Mutating a minibinder against ribosomal protein uS8

The starting design is a helical minibinder of 87 residues that lies against bacterial small ribosomal subunit protein uS8, mainly along the binder's third helix. All structures and changes in binding described here are computed predictions, and none is confirmed by measurement.

Target sequence: MDTIANMLTIIRNGCMAKKSEVIVQYSKINEKIIDIFKKEGFILGYEKEMKDNHPVIKVKLGYDDKKRPIINSLIRVSKPGRRVYVKHAAIQPVKRGLGVAILSTSKGVMTDKEAIKNNIGGELLCKIW

Starting binder sequence: SEEEREARAELEELLGKLRVFLREVEPVRGEMAGRNLRYIEKYLRRFREAAKSITEESFAEQKRLLIFMYMALEDDEEERERRRARQ

The two are predicted to dock like this:
């Protein structure tokens, strides 16, 4: 089961449907990715909640003045059946630097910018722009 | 403090990205549809207002507004290309 891919699909589908919010499964990795989405401006916010005695994350989606989603693309890169790792020197900008790549590193889950600054590589989890 | 220094560095980086965007707009400004230019001007005003703060919330807003500005520029480019293709 790929809980990251499930989360990204729910968010992508919610954006296509113009929903104000979506509910995704809680996990430590999902929360860290969502926090990066918030800090990078792709979502309006998130809250950890309990639903039917299970932890979930409520994600607030955003749109421009023409009702287009802030999120243009969500790409799952490394998958359980095929992991993708990158060295810091091989990290390339996403969408001319307007997007981010999210990596799992020995120092935690972080953006491509943070990984480059710390001179570390890791597993390339996903990209967003 | 180190946190303040990092926040000010983040602001400077975002201001740099805005300058890059404005340089991309300049050569096509005279050809842009007025509506798309007004969107960009609206987002630019909001960006400058948010840039008065060095909080995570203001940075997220600035990043969001940059995304909106590029979306408006891309809309205009696509509209102009469609006009050329019909000629």

In the middle of helix 3, binder Arg64 hydrogen bonds to the backbone of target Gly41 and Ile43, while binder Ile67, Phe68 and Tyr70 rest on target residues that include Phe42, Ile70 and Leu98. Salt bridges flank this stretch on both sides. Helix 2 meets the target loop carrying Asp65 and Lys66, and helix 1 offers Glu10 and Glu13 to target Lys113. Each design below is made from, and compared with, the best one so far, called the reference.

The first design mutates Lys42 to Met in binder helix 2, where the lysine forms a salt bridge with target Asp65. It ranks far lower than the starting design. Methionine only grazes Asp65, and binder Arg64 loses its hydrogen bonds to the target backbone. The cost probably reflects both the missing charge and the disturbance in helix 3.

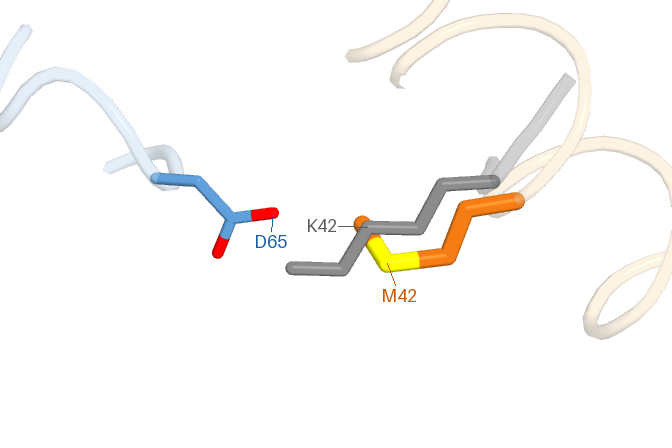
Binder Lys42 to Met beside target Asp65, with the old side chain in gray, the new one in orange and the target in blue. In every panel, a dashed line is a polar contact in that particular model; the description keeps to bonds found in a majority of the models.

In helix 3, binder Glu56 lies against target Lys39 and pairs with its charge. Mutating Glu56 to Phe is predicted to impair binding. The ring rests on target Lys39 and Glu40, but the binder shifts, bringing its Lys42 near the like charge of target Lys66. Accommodating a bulky ring may cost more than its packing returns.

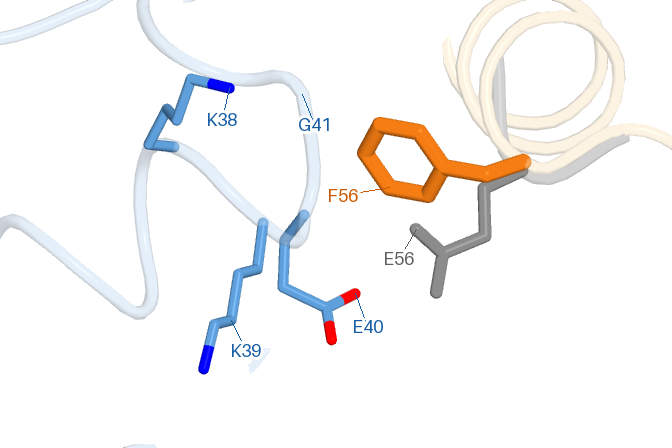
Glu56 to Phe with target Lys38, Lys39, Glu40 and Gly41, the old binder overlaid on the new pose.

Mutating binder Phe68 to Met replaces a ring that sits against target Tyr63, Asp64 and Ile70. This design is inferior by the score. Methionine makes only glancing contact with target Arg68, and the binder moves. A flexible chain seems unable to cover the surface that the broad ring occupies.

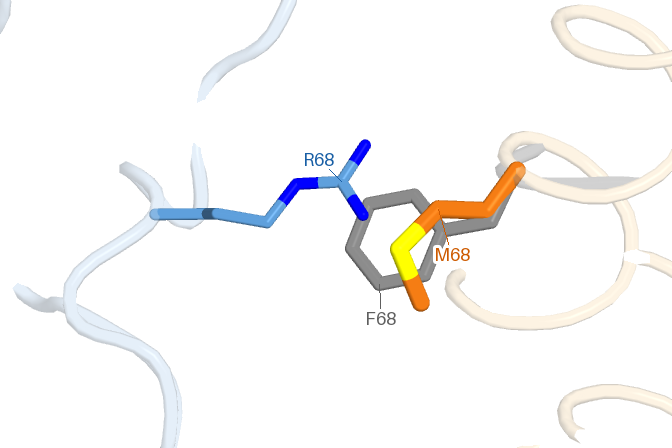
Phe68 to Met with target Arg68, the old binder overlaid on the new pose.

Binder Ala72, also in helix 3, has no lasting contact with the target. With Ala72 to Val, the design is predicted to bind more tightly and becomes the reference. Valine makes no lasting contact either, but the pose changes: binder Lys63 and Leu66 now lean on target Leu98, and binder Lys17 hydrogen bonds to the backbone of target Arg96, while binder Glu56 leaves target Lys39. The benefit appears indirect, and the contacts do not settle its cause.

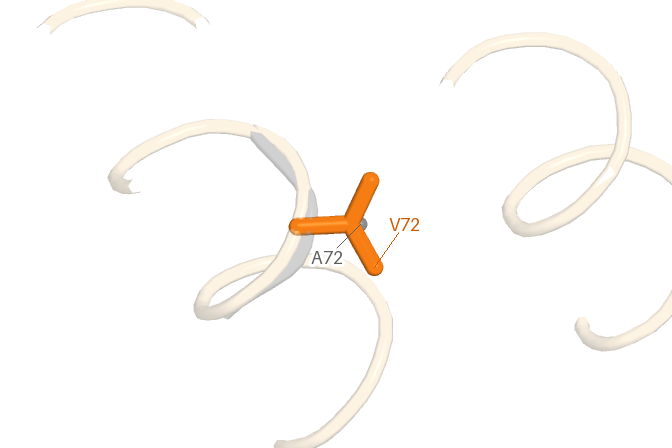
Ala72 to Val, the old binder overlaid on the new pose, with no target residue near enough to draw.

The next design mutates binder Leu66 to Lys, at a position that now rests on target Leu98. It is far inferior by the score, and no reliable placement on the target emerges. A charged group is probably a poor partner for this hydrophobic spot.

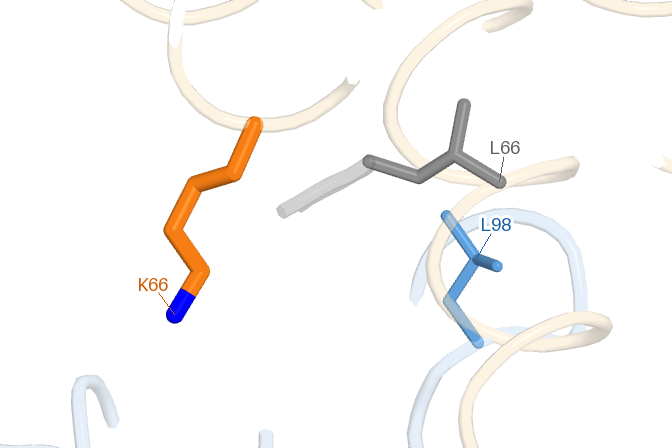
Leu66 to Lys with target Leu98, the variant overlaid on the earlier design's pose.

In the reference, Arg46 of binder helix 2 forms a salt bridge with target Asp64. Mutating Arg46 to Tyr is expected to give a much weaker binder. Tyrosine finds no steady partner, and the binder shifts, losing contacts with target Lys95, Arg96 and Leu98. The salt bridge may help to hold this reference in position.

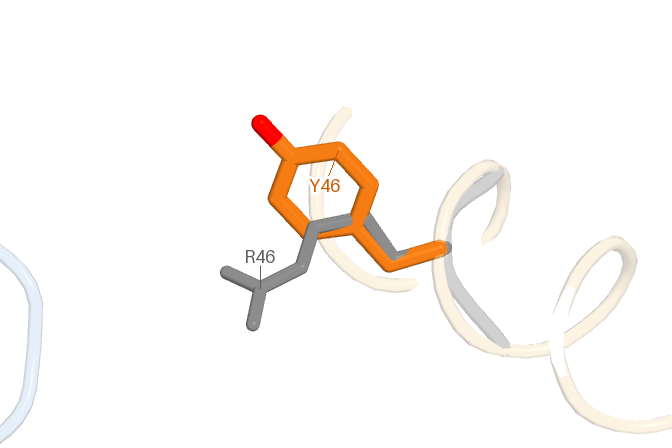
Arg46 to Tyr, the old binder overlaid on the new pose, with no target residue near enough to draw.

Binder Ile67 lies against target Lys95, Leu98 and Trp129 in the reference. The design with Ile67 to Arg ranks higher and becomes the reference, keeping Val72. Arginine lies on target Phe42 and hydrogen bonds to the backbone of target Glu40 and Leu98. The binder shifts, and its Tyr43 gains a hydrogen bond to the backbone of target Asp65. Arginine probably suits the site because its long stem provides packing while its tip donates hydrogen bonds to carbonyl groups, which isoleucine cannot do.

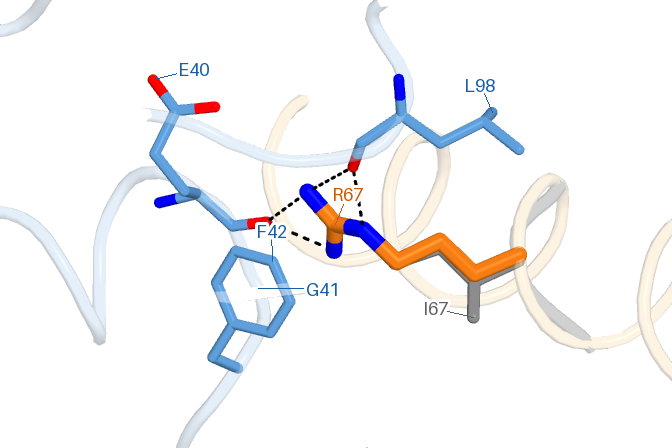
Ile67 to Arg with target Glu40, Gly41, Phe42 and Leu98, the old binder overlaid on the new pose.

Mutating Tyr39 to His in binder helix 2 alters a ring that rests on target Asp65 and Lys66. The design ranks about level with the reference, which is kept. Histidine only brushes Lys66, so the fuller contact of tyrosine seems to contribute little.

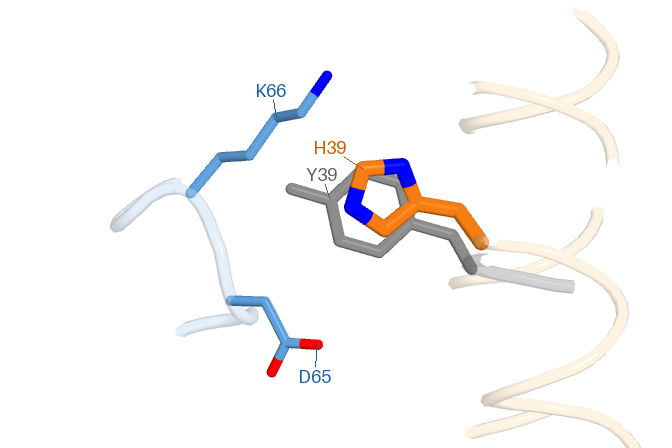
Tyr39 to His with target Asp65 and Lys66.

Binder Glu56 is once again paired with target Lys39 in this reference. Shortening Glu56 to Asp leaves predicted binding about the same, and the mutation is not adopted. Aspartate hardly reaches the lysine. This salt bridge therefore looks dispensable, which suggests that the earlier phenylalanine suffers from its bulk or lack of charge more than from the broken pair itself.

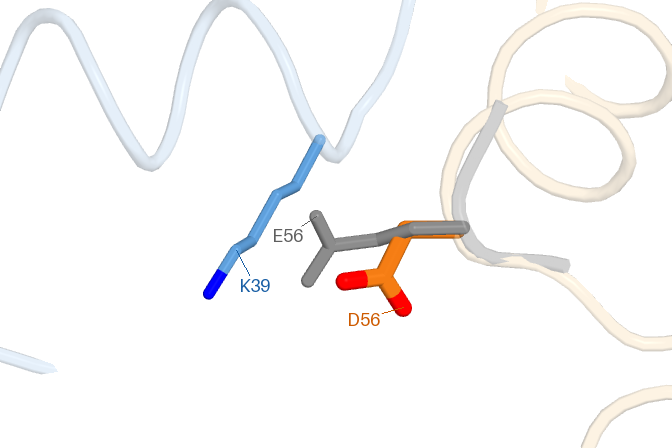
Glu56 to Asp with target Lys39.

Binder Arg64 hydrogen bonds to the backbone of target Gly41 and lies against that residue and target Ile70. The design with Arg64 to Lys is comparable by the score, so arginine stays. Lysine keeps only the contact with Ile70, implying that a long, positive side chain is enough here even without the hydrogen bond.

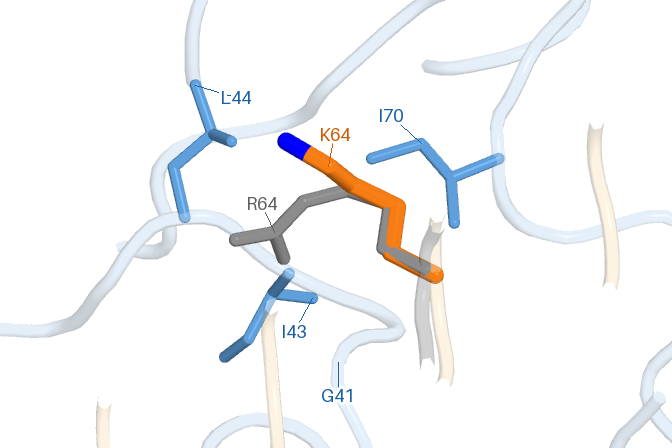
Arg64 to Lys with target Gly41, Ile43, Leu44 and Ile70.

Binder Leu66 to Lys is now tried with Arg67 present, the leucine still touching target Leu98. The design ranks far lower and cannot be placed on the target with confidence. The same result in two backgrounds strengthens the inference that a charge is unwelcome beside Leu98 at this position.

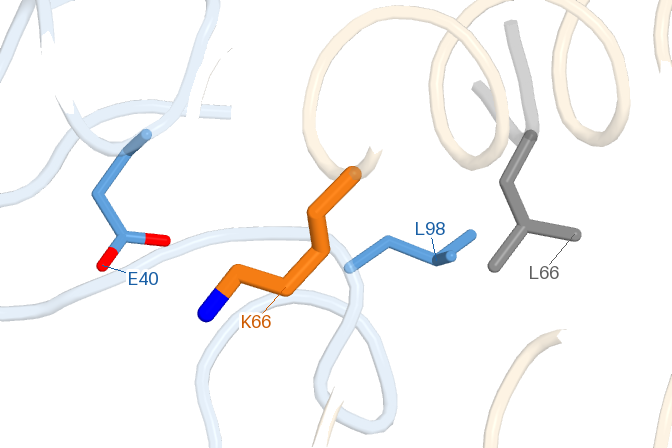
Leu66 to Lys with target Glu40 and Leu98, the variant overlaid on the earlier design's pose.

Farther along helix 3, binder Asp75 forms salt bridges with target Lys66 and Arg68. Lengthening Asp75 to Glu makes no clear difference to predicted binding, and the reference stands. Both bridges survive, and binder Asn36 and Arg46 add polar contacts to the same target loop without evident benefit. Charge seems to matter more than length at this position.

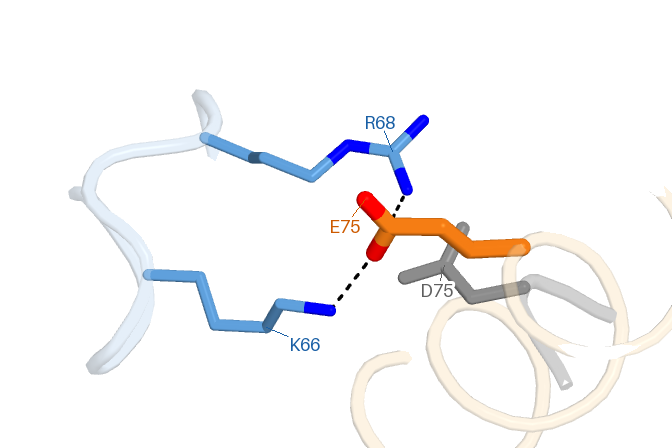
Asp75 to Glu with target Lys66 and Arg68.

Mutating binder Arg64 to Glu reverses the charge of the side chain that meets target Gly41 and Ile70. The design is predicted to bind much more weakly, and its position on the target is uncertain. Since lysine is tolerated, the likely problem is the shorter, negative side chain, which would face backbone carbonyl oxygens with no hydrogen bond to offer them.

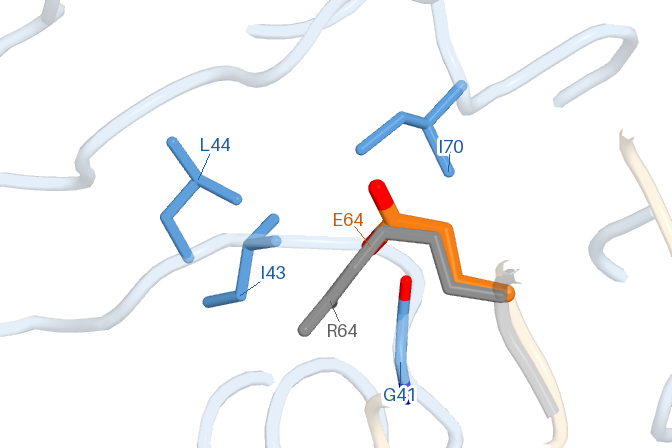
Arg64 to Glu with target Gly41, Ile43, Leu44 and Ile70, the variant overlaid on the earlier design's pose.

Binder Arg67 covers target Phe42 and links the backbone of target Glu40 and Leu98. Mutating Arg67 to Ala is predicted to impair binding greatly. Alanine has no steady contact with the target, and new polar contacts from binder Arg46 and Lys63 do not compensate. This supports the view that Arg67 is an anchor.

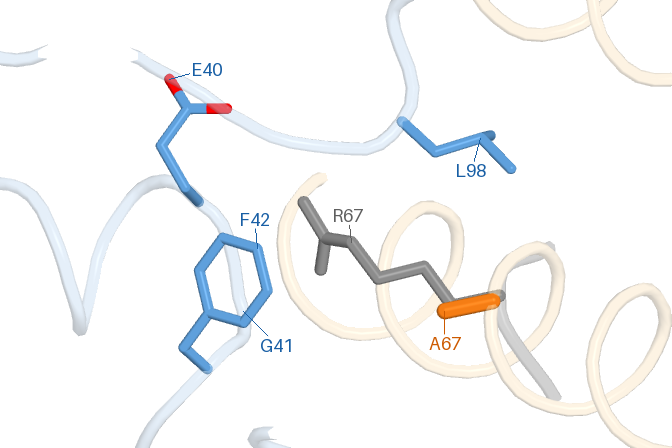
Arg67 to Ala with target Glu40, Gly41, Phe42 and Leu98.

Ala60 in binder helix 3 lightly touches target Lys38, Lys39 and Gly41. The design with Ala60 to Gly ranks lower. Glycine makes similarly faint contacts, so the interface does not explain the result. Its flexibility may make the helix less stable.

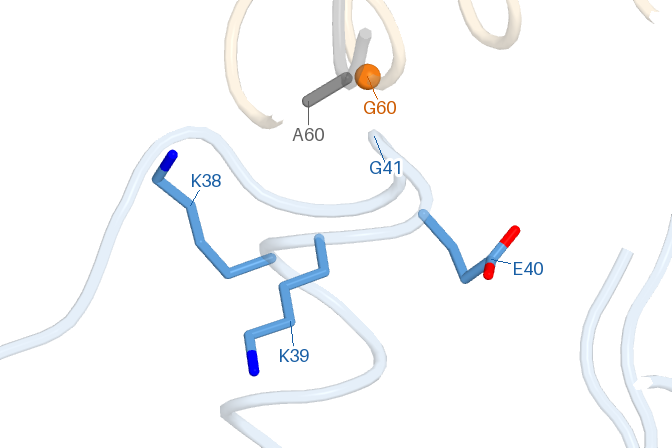
Ala60 to Gly with target Lys38, Lys39, Glu40 and Gly41.

Another design mutates binder Leu66 to Met, again at the contact with target Leu98. It is expected to bind about as well as the reference and is not carried forward. Methionine only skims Leu98. Close packing here thus seems optional, and the penalty for lysine more plausibly comes from its charge than from the loss of leucine's shape.

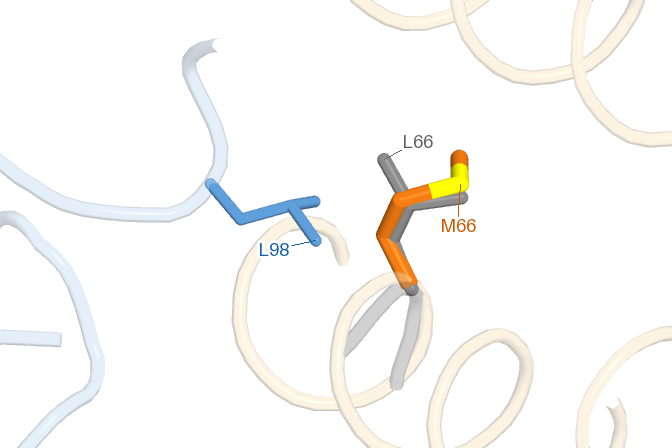
Leu66 to Met with target Leu98.

Mutating binder Arg67 to Asn puts a neutral amide in place of the side chain that reaches target Glu40, Phe42 and Leu98. By the score, the result is far inferior. Asparagine scarcely meets Phe42 and Leu98 and makes neither backbone hydrogen bond. Binder Glu10 also loses target Lys113, and binder Leu66 loses target Leu98. Polarity apparently does little here without arginine's reach.

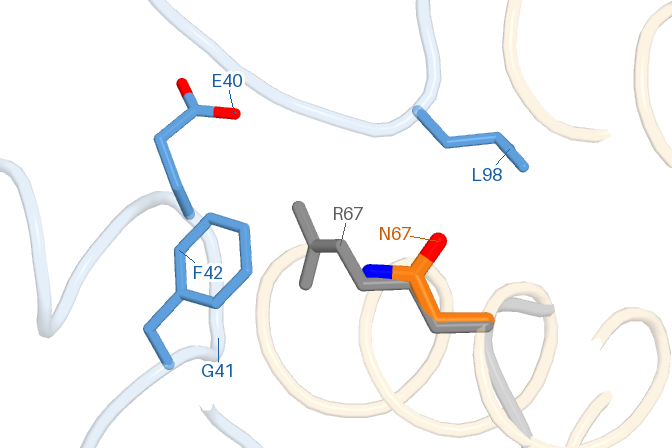
Arg67 to Asn with target Glu40, Gly41, Phe42 and Leu98.

Binder Met71 rests against target Arg68. The design with Met71 to Arg is superior by the score and becomes the reference. The new arginine forms a salt bridge with target Asp64 and hydrogen bonds to the backbone of target Pro69 and Ile70. These gains seem to outweigh both the nearby positive charge of target Arg68 and the loss of binder Tyr43's hydrogen bond to the target backbone.

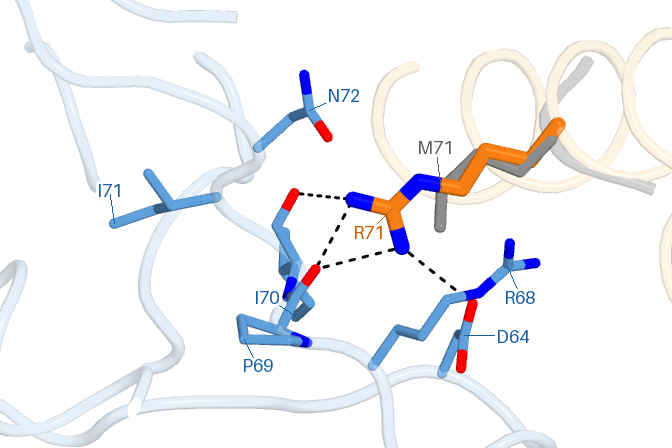
Met71 to Arg with target Asp64, Arg68, Pro69, Ile70, Ile71 and Asn72.

In helix 1, binder Glu13 forms a salt bridge with target Lys113. Mutating Glu13 to Arg leaves the ranking essentially unchanged, and glutamate is retained. Arginine lies against Lys113 despite their like charges. Tolerance of a full charge reversal suggests that this pair contributes little.

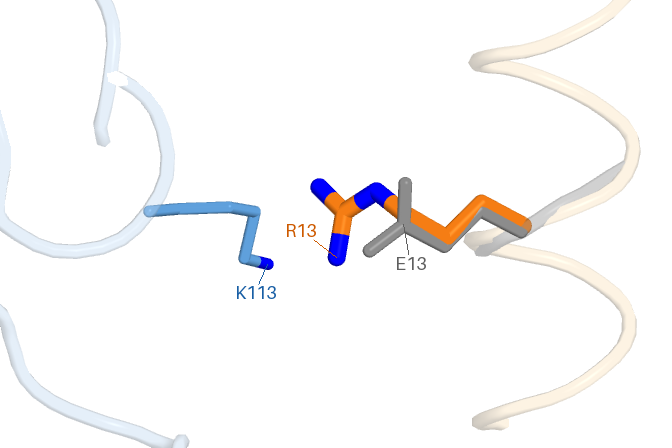
Glu13 to Arg with target Lys113.

The best design overall carries Ala72 to Val, Ile67 to Arg and Met71 to Arg. It ranks far higher than the starting design, and its interface is predicted with confidence.

Final binder sequence: SEEEREARAELEELLGKLRVFLREVEPVRGEMAGRNLRYIEKYLRRFREAAKSITEESFAEQKRLLRFMYRVLEDDEEERERRRARQ

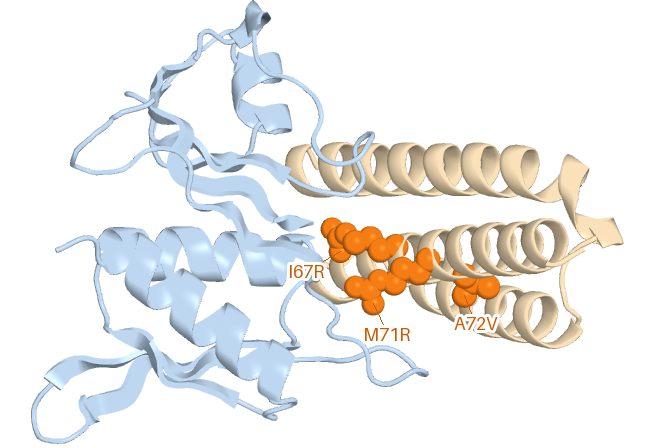
The whole final complex, with the target in pale blue, the binder in pale orange and the side chains that differ from the start as orange spheres.

Against this face of uS8, the predictions favor a helix that reaches exposed target backbone with long, positive side chains. Binder position 67 is best served by arginine, which spans target Phe42 to the backbone of Glu40 and Leu98, and position 71 by an arginine that joins target Asp64 to the backbone of Pro69 and Ile70. Binder position 64 accepts arginine or lysine. Around these, the predictions favor phenylalanine at binder position 68 against target Ile70, leucine or methionine at 66 beside target Leu98, and valine at 72, which seems to act indirectly. In helix 2, binder Lys42 and Arg46 are preferred to the neutral replacements tried, probably because of target Asp65 and Asp64, although Arg46 has no steady contact in the final complex.

The edges are more forgiving, with similar residues tolerated at binder positions 39, 56 and 75, and even a charge reversal at 13. The choices to avoid in the binder, according to the predictions, are a negative charge at 64, lysine at 66, a short side chain at 67, a flexible chain in place of the ring at 68, a bulky ring at 56 and glycine within the helix at 60.